# Side-chain replacements in a nanobody against a bacterial nucleotidyltransferase domain

The target was a bacterial polymerase beta nucleotidyltransferase domain-containing protein, possibly represented by just one domain.

Target sequence: MSASSREILAELKALLAHRFGEEVQQVMLFGSQSQGTATEDFDYDILVVLQHEYDWRKEKQIINACYHLDLKYDILTDVKVISLNELHSPKGQQPYIVNALQKGMSV

The starting binder was a 114-residue nanobody that the model could not place confidently on the target.

Starting sequence: QVQLVESGGGLVQVGGSLRLSCVVSGSIFRFFGTGWYRQAPGKRREMVADIDFDGKINYAGSVKGRFTISRDNAKKTSYLQMNNVKPEDTGVYYCRLRESGTYWGQGTQVTVSS

The two are predicted to dock like this:
């Protein structure tokens, strides 16, 4: 993972923490950007872990906030949202969640 | 589940116009970000136009004033009106839907010829 990817992830976490406070528990980069295997340096797979259950409106607010970074850095954030309860349920056993938790990078 | 089908691509002469359409199934379209991206051979995929869930519209500088993005929530369709096209507009155009994850269409080829 490049130094610019770490800086982008750190800025995203700061943005979400500022906007949503303690509700945002973790922000992780996963997929090719986290492992240094990206063939294009603008696709970012992001997992956002929330403290509480959320509805579609909260989810869209988070995704739309991430769009700020898409514009700023000319990148594509592919943002997925999960709650702590969902993470500890069968939903948390989905391959992309497991991959993010095992091989992803957080700041 | 969510599927995006682009149409309207093809051959267009320099200075001409073309309208691309993207039909979305299986989501609440008007509350999600929708956008158009393009990729020319040997270049990376770049944003062309986007509407966020608040309705704010953004354009790449290279297309501002020539292209117009719009959507029809009743038809669950996003449009890209391309006017006064230039050779550098040639590429594969992709519809994007932002929600829990990103969804892409298969792409539609636009070729600008003199």
């Amino acid at each position: 993972m490049s130094a610019s990817s770490r800086e982008i992830l750190a800025e995203l976490k700061a943005l979400l923490a500022h906007r949503f406070g303690e509700e945002v528990q973790q922000v992780m980069l996963f997929g090719s950007q986290s492992q240094g295997t990206a063939t294009e340096d603008f696709d970012y797979d992001i997992l956002v872990v929330l403290q509480h259950e959320y509805d579609w409106r909260k989810e869209k607010q988070i995704i739309n906030a991430c769009y700020h970074l898409d514009l700023k850095y000319d990148i594509l954030t592919d943002v997925k949202v999960i709650s702590l309860n969902e993470l500890h349920s069968p939903k948390g056993q989905q391959p992309y969640i497991v991959n993010a938790l095992q091989k992803g990078m957080s700041v | 589940q969510v599927q995006l089908v682009e149409s309207g691509g093809g051959l267009v002469q320099v200075g001409g116009s073309l309208r691309l359409s993207c039909v979305v199934s299986g989501s609440i379209f008007r509350f999600f970000g929708t956008g158009w991206y393009r990729q020319a051979p040997g270049k990376r995929r770049e944003m062309v136009a986007d509407i966020d869930f608040d309705g704010k519209i953004n354009y790449a500088g290279s297309v501002k004033g020539r292209f117009t993005i719009s959507r029809d929530n009743a038809k669950k369709t996003s449009y890209l009106q391309m006017n006064n096209v230039k050779p550098e507009d040639t590429g594969v155009y992709y519809c994007r839907l932002r929600e829990s994850g990103t969804y892409w269409g298969q792409g539609t080829q636009v070729t600008v010829s003199s």

The target site comprised a helical stretch from Trp56 to Leu71, a strand from Leu76 to Val81, and nearby loop residues including Phe42 and Asp74.

All structures and binding effects were model predictions, and experiments might show otherwise. Each variant was built from, and compared with, the best design so far (the incumbent). Numbering is sequential along each chain, without an antibody scheme. Residues belong to the binder unless marked as the target's.

## Asparagine 58 to tyrosine, glutamate 99 to serine, threonine 102 to serine

Modelled with the target, this variant was seemingly a stronger binder and became the incumbent. A defined pose emerged, with Tyr58 in CDR2 resting against target Tyr67 and Leu71, a surface suited to an aromatic ring. In CDR3, Ser99 grazed target Ile63 and Val79, and Ser102 grazed target Asp78. Their individual contributions were unresolved.

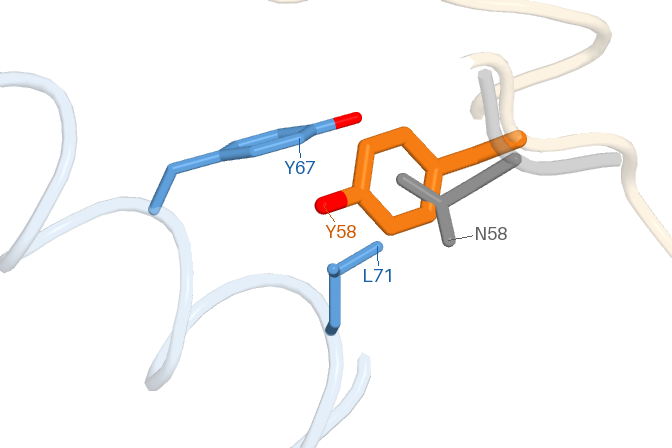
Asparagine 58 to tyrosine beside target Tyr67 and Leu71, with the old side chain gray, the new one orange and target residues blue. Dashes in these pictures mark polar contacts in a single prediction; the discussion ignores those that don't recur across predictions.

## Tyrosine 58 to threonine, serine 99 to glutamine

Predicted binding dropped, and the incumbent stayed. No reliable pose remained. Threonine may have been too short to cover target Tyr67 and Leu71, or glutamine too large beside target Ile63 and Val79.

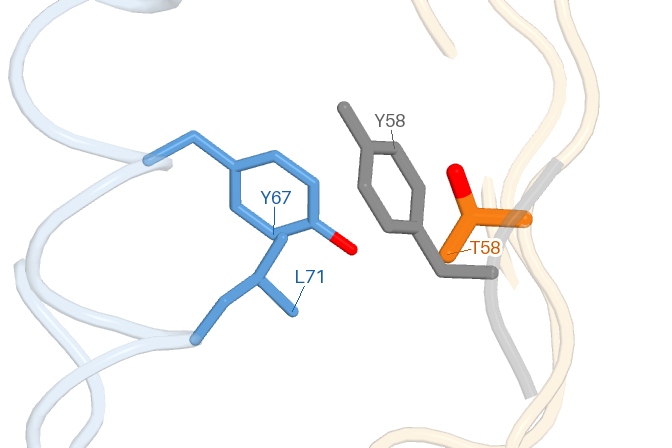
Tyrosine 58 to threonine near target Tyr67 and Leu71.

## Phenylalanine 53 to glutamine, tyrosine 58 to isoleucine, glycine 101 to glutamine

This variant was a much weaker predicted binder than the incumbent and could not be placed confidently. Phe53 in CDR2 had lain against target Lys60 and Asn64, while Gly101 in CDR3 had formed a backbone-to-backbone hydrogen bond with target Val79. Disturbing either, or removing the Tyr58 ring, could have mattered.

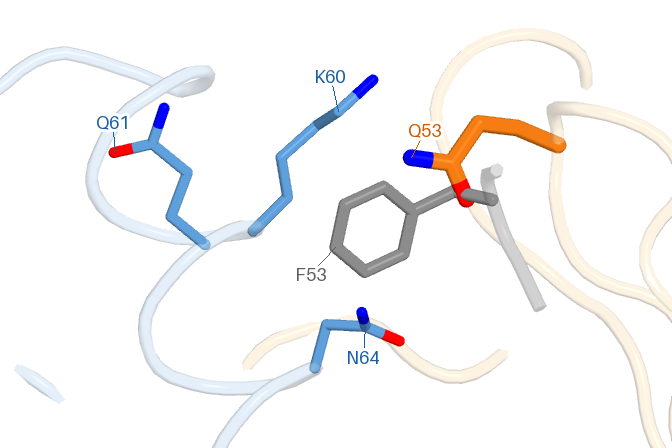
Phenylalanine 53 to glutamine, overlaid on the earlier pose, with target Lys60, Gln61 and Asn64.

## Aspartate 50 to tyrosine

The Tyr50 variant was expected to bind less avidly than the incumbent and was dropped. Asp50 in CDR2 had touched and hydrogen-bonded to target Tyr67. The pose became uncertain, perhaps because a bulky ring could not substitute for that compact acceptor.

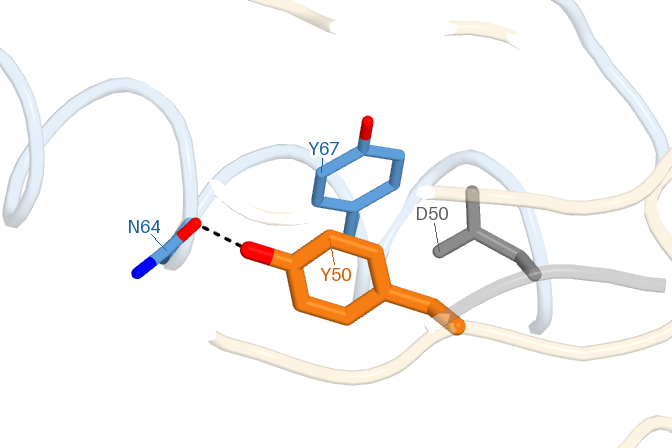
Aspartate 50 to tyrosine near target Asn64 and Tyr67.

## Phenylalanine 53 to glutamine

With Gln53 alone, the modelled target was engaged better, and this variant became the incumbent. Glutamine only brushed target Lys60, giving up the ring's contact with target Asn64. Meanwhile, Arg98 gained a hydrogen bond to that asparagine, and Ser100 lost one to target Glu59. A flexible amide plausibly suited this polar patch. The earlier triple variant's loss therefore probably arose at position 58 or 101.

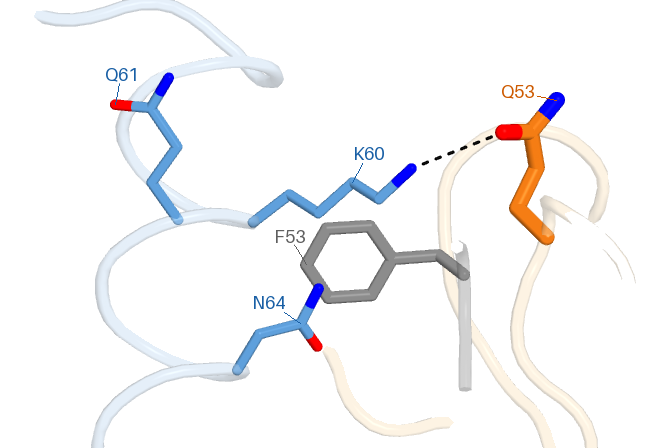
Phenylalanine 53 to glutamine beside target Lys60, Gln61 and Asn64.

## Phenylalanine 32 to serine, threonine 34 to valine

In the model, this variant appeared a much stronger binder, and both CDR1 replacements were retained. Phe32 had pressed against target Glu59 and Lys60, whereas neither Ser32 nor position 34, before or after, made steady contact.

Elsewhere, Gln53 gained a hydrogen bond to target Asn64, Arg96 settled against target Leu76, and the Ser102 backbone bonded to target Asp78. Ser100 lost its remaining contacts with target Glu59. The benefit seemed indirect, possibly a reseating of the loops.

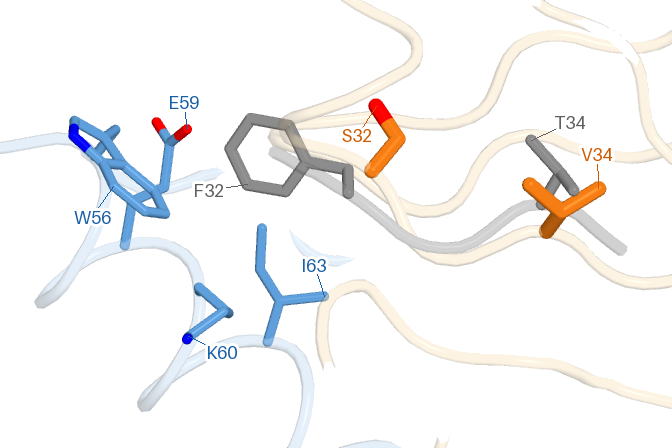
Phenylalanine 32 to serine and threonine 34 to valine, with target Trp56, Glu59, Lys60 and Ile63.

## Serine 32 to phenylalanine

Computed binding fell sharply, so Ser32 stayed. The restored ring contacted target Trp56, Glu59 and Lys60, and Ser100 returned to target Glu59. However, the Gln53 bond to target Asn64, the Asp54 salt bridge with target Lys60 and the Arg96 contact with target Leu76 disappeared. Because Val34 remained, this reversal isolated position 32, where the ring apparently displaced more useful interactions.

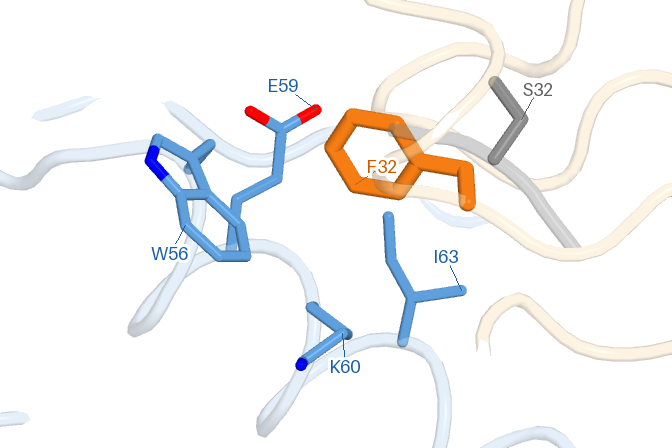
Serine 32 to phenylalanine beside target Trp56, Glu59, Lys60 and Ile63.

## Serine 99 to tyrosine

The Tyr99 variant was predicted to be a far weaker binder than the incumbent and had no dependable pose. Serine had only skimmed target Ile63 and Val79, but that light contact evidently did not mean there was room for a ring.

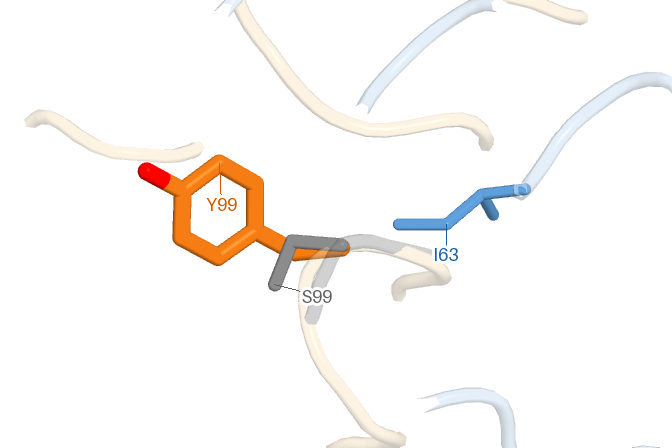
Serine 99 to tyrosine near target Ile63.

## Glutamine 53 to phenylalanine, glycine 101 to serine, serine 102 to glycine

This variant was expected to bind far less avidly than the incumbent, and its placement was uncertain. It removed the amide that bonded to target Asn64 and the hydroxyl that bonded to target Asp78. It also added a side chain where Gly101 paired with target Val79. Any of these could have contributed.

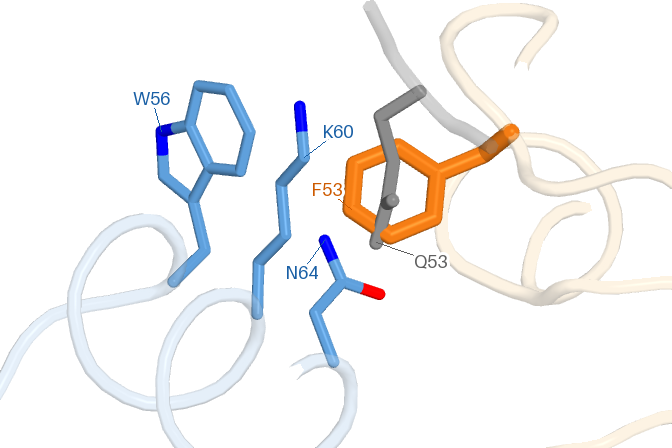
Glutamine 53 to phenylalanine near target Trp56, Lys60 and Asn64.

## Tyrosine 58 to tryptophan, arginine 98 to tyrosine, serine 102 to asparagine

With these replacements, predicted engagement was much worse than the incumbent's, and no clear pose survived. Arg98 in CDR3 had bonded to target Asn64 while lying along target Tyr67, a dual role that a rigid ring might not reproduce. The changes facing target Leu71 and Asp78 were equally possible causes.

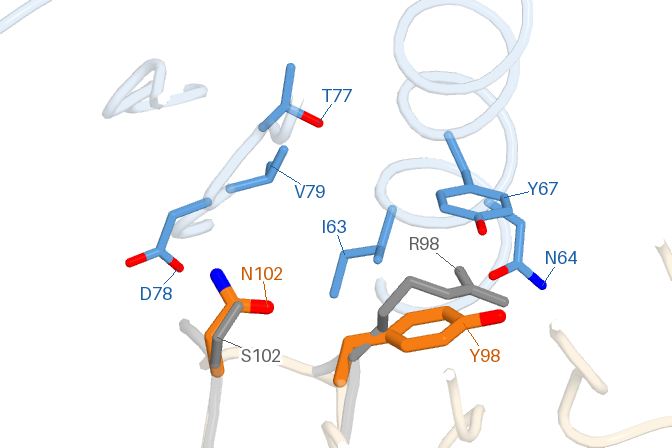
Arginine 98 to tyrosine and serine 102 to asparagine, overlaid on the earlier pose, with target Asn64, Tyr67 and Asp78.

## Phenylalanine 31 to glutamine, aspartate 54 to tyrosine, tyrosine 58 to isoleucine

Modelled in complex, this variant seemed a much weaker binder, lacked a settled pose and was discarded. It removed the CDR1 ring that met target Trp56, the CDR2 charge that paired with target Lys60, and the ring covering target Tyr67 and Leu71. These losses could not be separated.

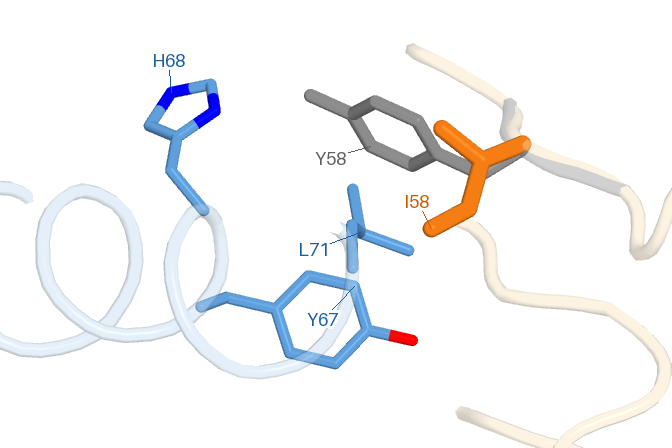
Tyrosine 58 to isoleucine, overlaid on the earlier pose, with target Tyr67, His68 and Leu71.

## Phenylalanine 31 to leucine, tyrosine 58 to tryptophan

Binding dropped steeply according to the model, and the incumbent stayed. Leu31 still touched target Trp56, but Trp58 kept only target Leu71, losing target Tyr67. Ser100 also lost its hydrogen bond to the backbone of target Val81. Hydrophobic character alone apparently did not suffice at one or both positions.

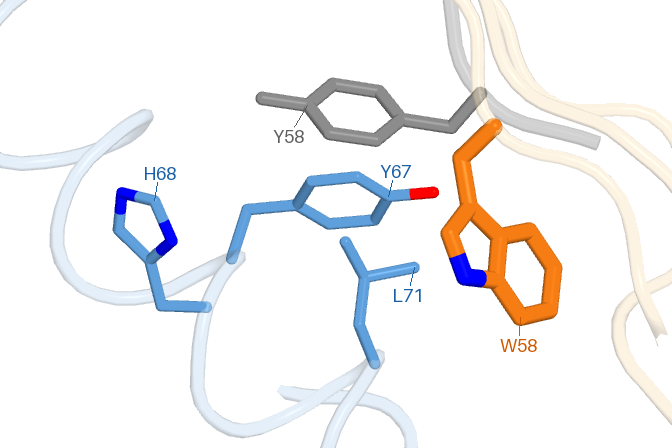
Tyrosine 58 to tryptophan beside target Tyr67, His68 and Leu71.

## Aspartate 52 to glutamate, serine 99 to valine

This variant was a weaker predicted binder than the incumbent. Its light contacts were unchanged, position 52 in CDR2 with target Asn64 and position 99 with target Ile63 and Val79. However, Gln53 switched its hydrogen bond from target Asn64 to Lys60, Asp54 lost its salt bridge, Arg96 left target Leu76, and Ser100 met target Glu59. The added bulk may have shifted the loops.

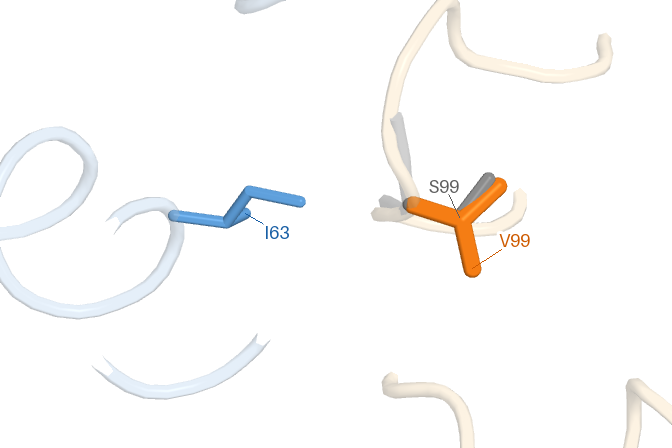
Serine 99 to valine beside target Ile63.

## Tyrosine 58 to threonine, serine 100 to threonine, serine 102 to aspartate

This variant was expected to bind much less avidly than the incumbent and could not be positioned reliably. Asp102 would have faced target Asp78 with a like charge instead of a hydrogen-bond donor. Branching at position 100, beside target Val81, and losing Tyr58 were also plausible costs.

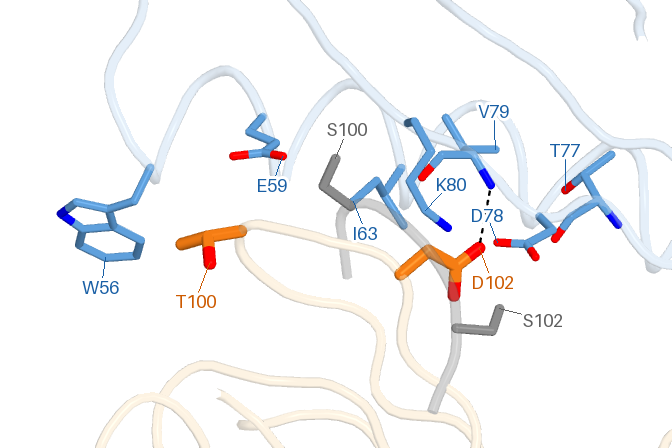
Serine 102 to aspartate and serine 100 to threonine near target Glu59, Asp78, Val79 and Lys80.

## Glutamine 53 to methionine

With Met53, the modelled target was engaged less well, so glutamine stayed. Methionine contacted target Lys60, Ile63 and Asn64, bonding to the last through its backbone. Asp52 and Asp54 also engaged target Asn64, but Arg98 lost its bond there. The extra contacts apparently did not compensate for this rearranged polar network.

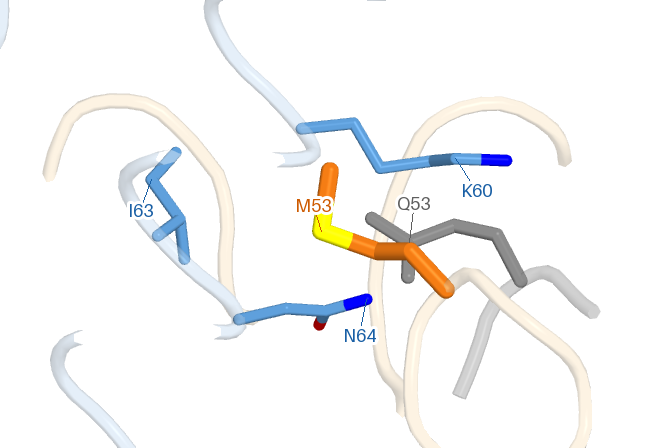
Glutamine 53 to methionine beside target Lys60, Ile63 and Asn64.

## Aspartate 54 to glutamine, serine 100 to leucine, glycine 101 to glutamine

In the model, this variant looked a far weaker binder, had no trustworthy pose and was dropped. It neutralized the partner of target Lys60 and enlarged two residues that had bonded to the backbone of target Val79 and Val81. Lost charge pairing or crowding at the strand could have explained the result.

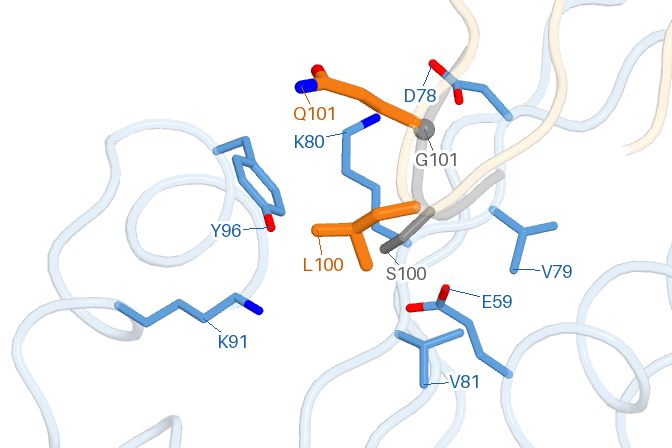
Serine 100 to leucine and glycine 101 to glutamine, overlaid on the earlier pose, with target Val79, Lys80 and Val81.

## Glutamine 53 to phenylalanine

Predicted binding fell sharply with Phe53 alone, and glutamine again stayed. The contacts resembled those with methionine, including the lost Arg98 bond to target Asn64, while Ser100 gained a bond to target Glu59. The contacts did not clearly explain the larger penalty, although the ring's rigidity may have contributed.

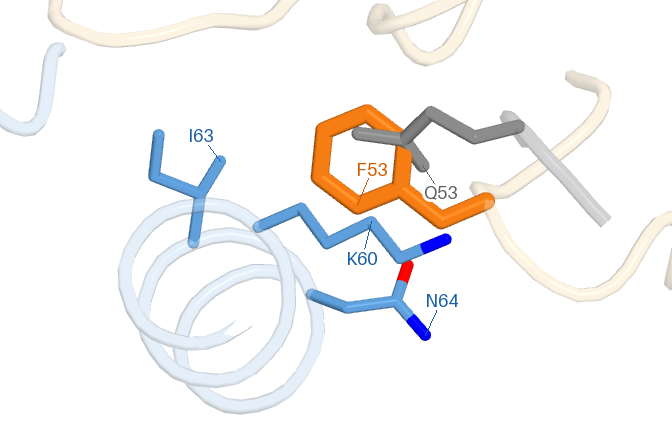
Glutamine 53 to phenylalanine beside target Lys60, Ile63 and Asn64.

## Aspartate 54 to alanine, arginine 96 to lysine

This variant was predicted to be a much weaker binder than the incumbent and lost its defined pose. Arg96 in CDR3 had formed a salt bridge with target Asp70, lain against target Leu76 and bonded to the backbone of target Thr77. Lysine kept the charge but perhaps could not serve all three. Ala54 also removed the partner of target Lys60, so neither replacement was isolated.

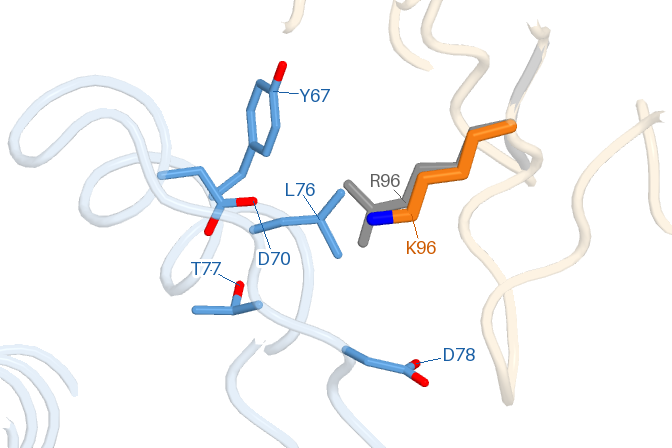
Arginine 96 to lysine, overlaid on the earlier pose, with target Asp70, Leu76 and Thr77.

## Final design

The best design carried Ser32, Val34, Gln53, Tyr58, Ser99 and Ser102. It was predicted to bind far better than the start, with moderate confidence in its interface.

Final sequence: QVQLVESGGGLVQVGGSLRLSCVVSGSIFRFSGVGWYRQAPGKRREMVADIDQDGKIYYAGSVKGRFTISRDNAKKTSYLQMNNVKPEDTGVYYCRLRSSGSYWGQGTQVTVSS

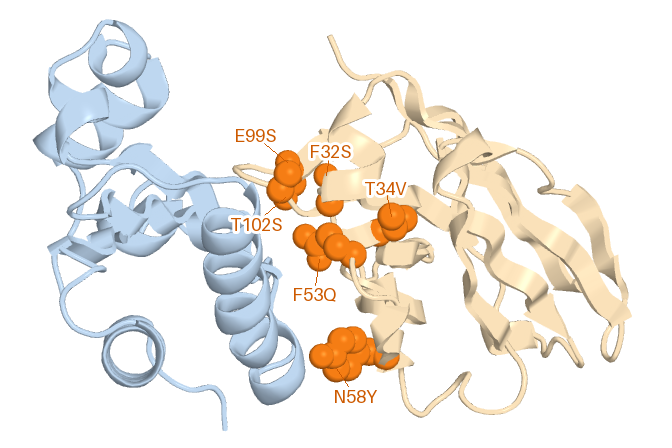
The final complex, with the target pale blue, the binder pale orange and side chains differing from the start as orange spheres.

## What the predictions favored

Along the target helix, the predictions favored polar residues flanked by aromatic ones. Gln53 and Arg98 bonded to target Asn64, and Asp54 paired with target Lys60. Phe31 met target Trp56, Tyr58 covered target Tyr67 and Leu71, and compact Asp50 adjoined target Tyr67.

Along the target strand, they favored small residues. Ser100, Gly101 and Ser102 bonded to target Val81, Val79 and Asp78, respectively, while Arg96 linked target Asp70, Leu76 and Thr77. In the framework, which was never varied, Tyr37 and Trp104 contacted target Leu76, and Arg44 engaged target Phe42 and Asp74.

Single replacements argued against aromatic rings at positions 32, 50, 53 and 99, and against methionine at 53. Preferences elsewhere rested on combined replacements and were less certain. Overall, the predictions favored small serines at 32 and 99 and an intact polar network over added hydrophobic contact.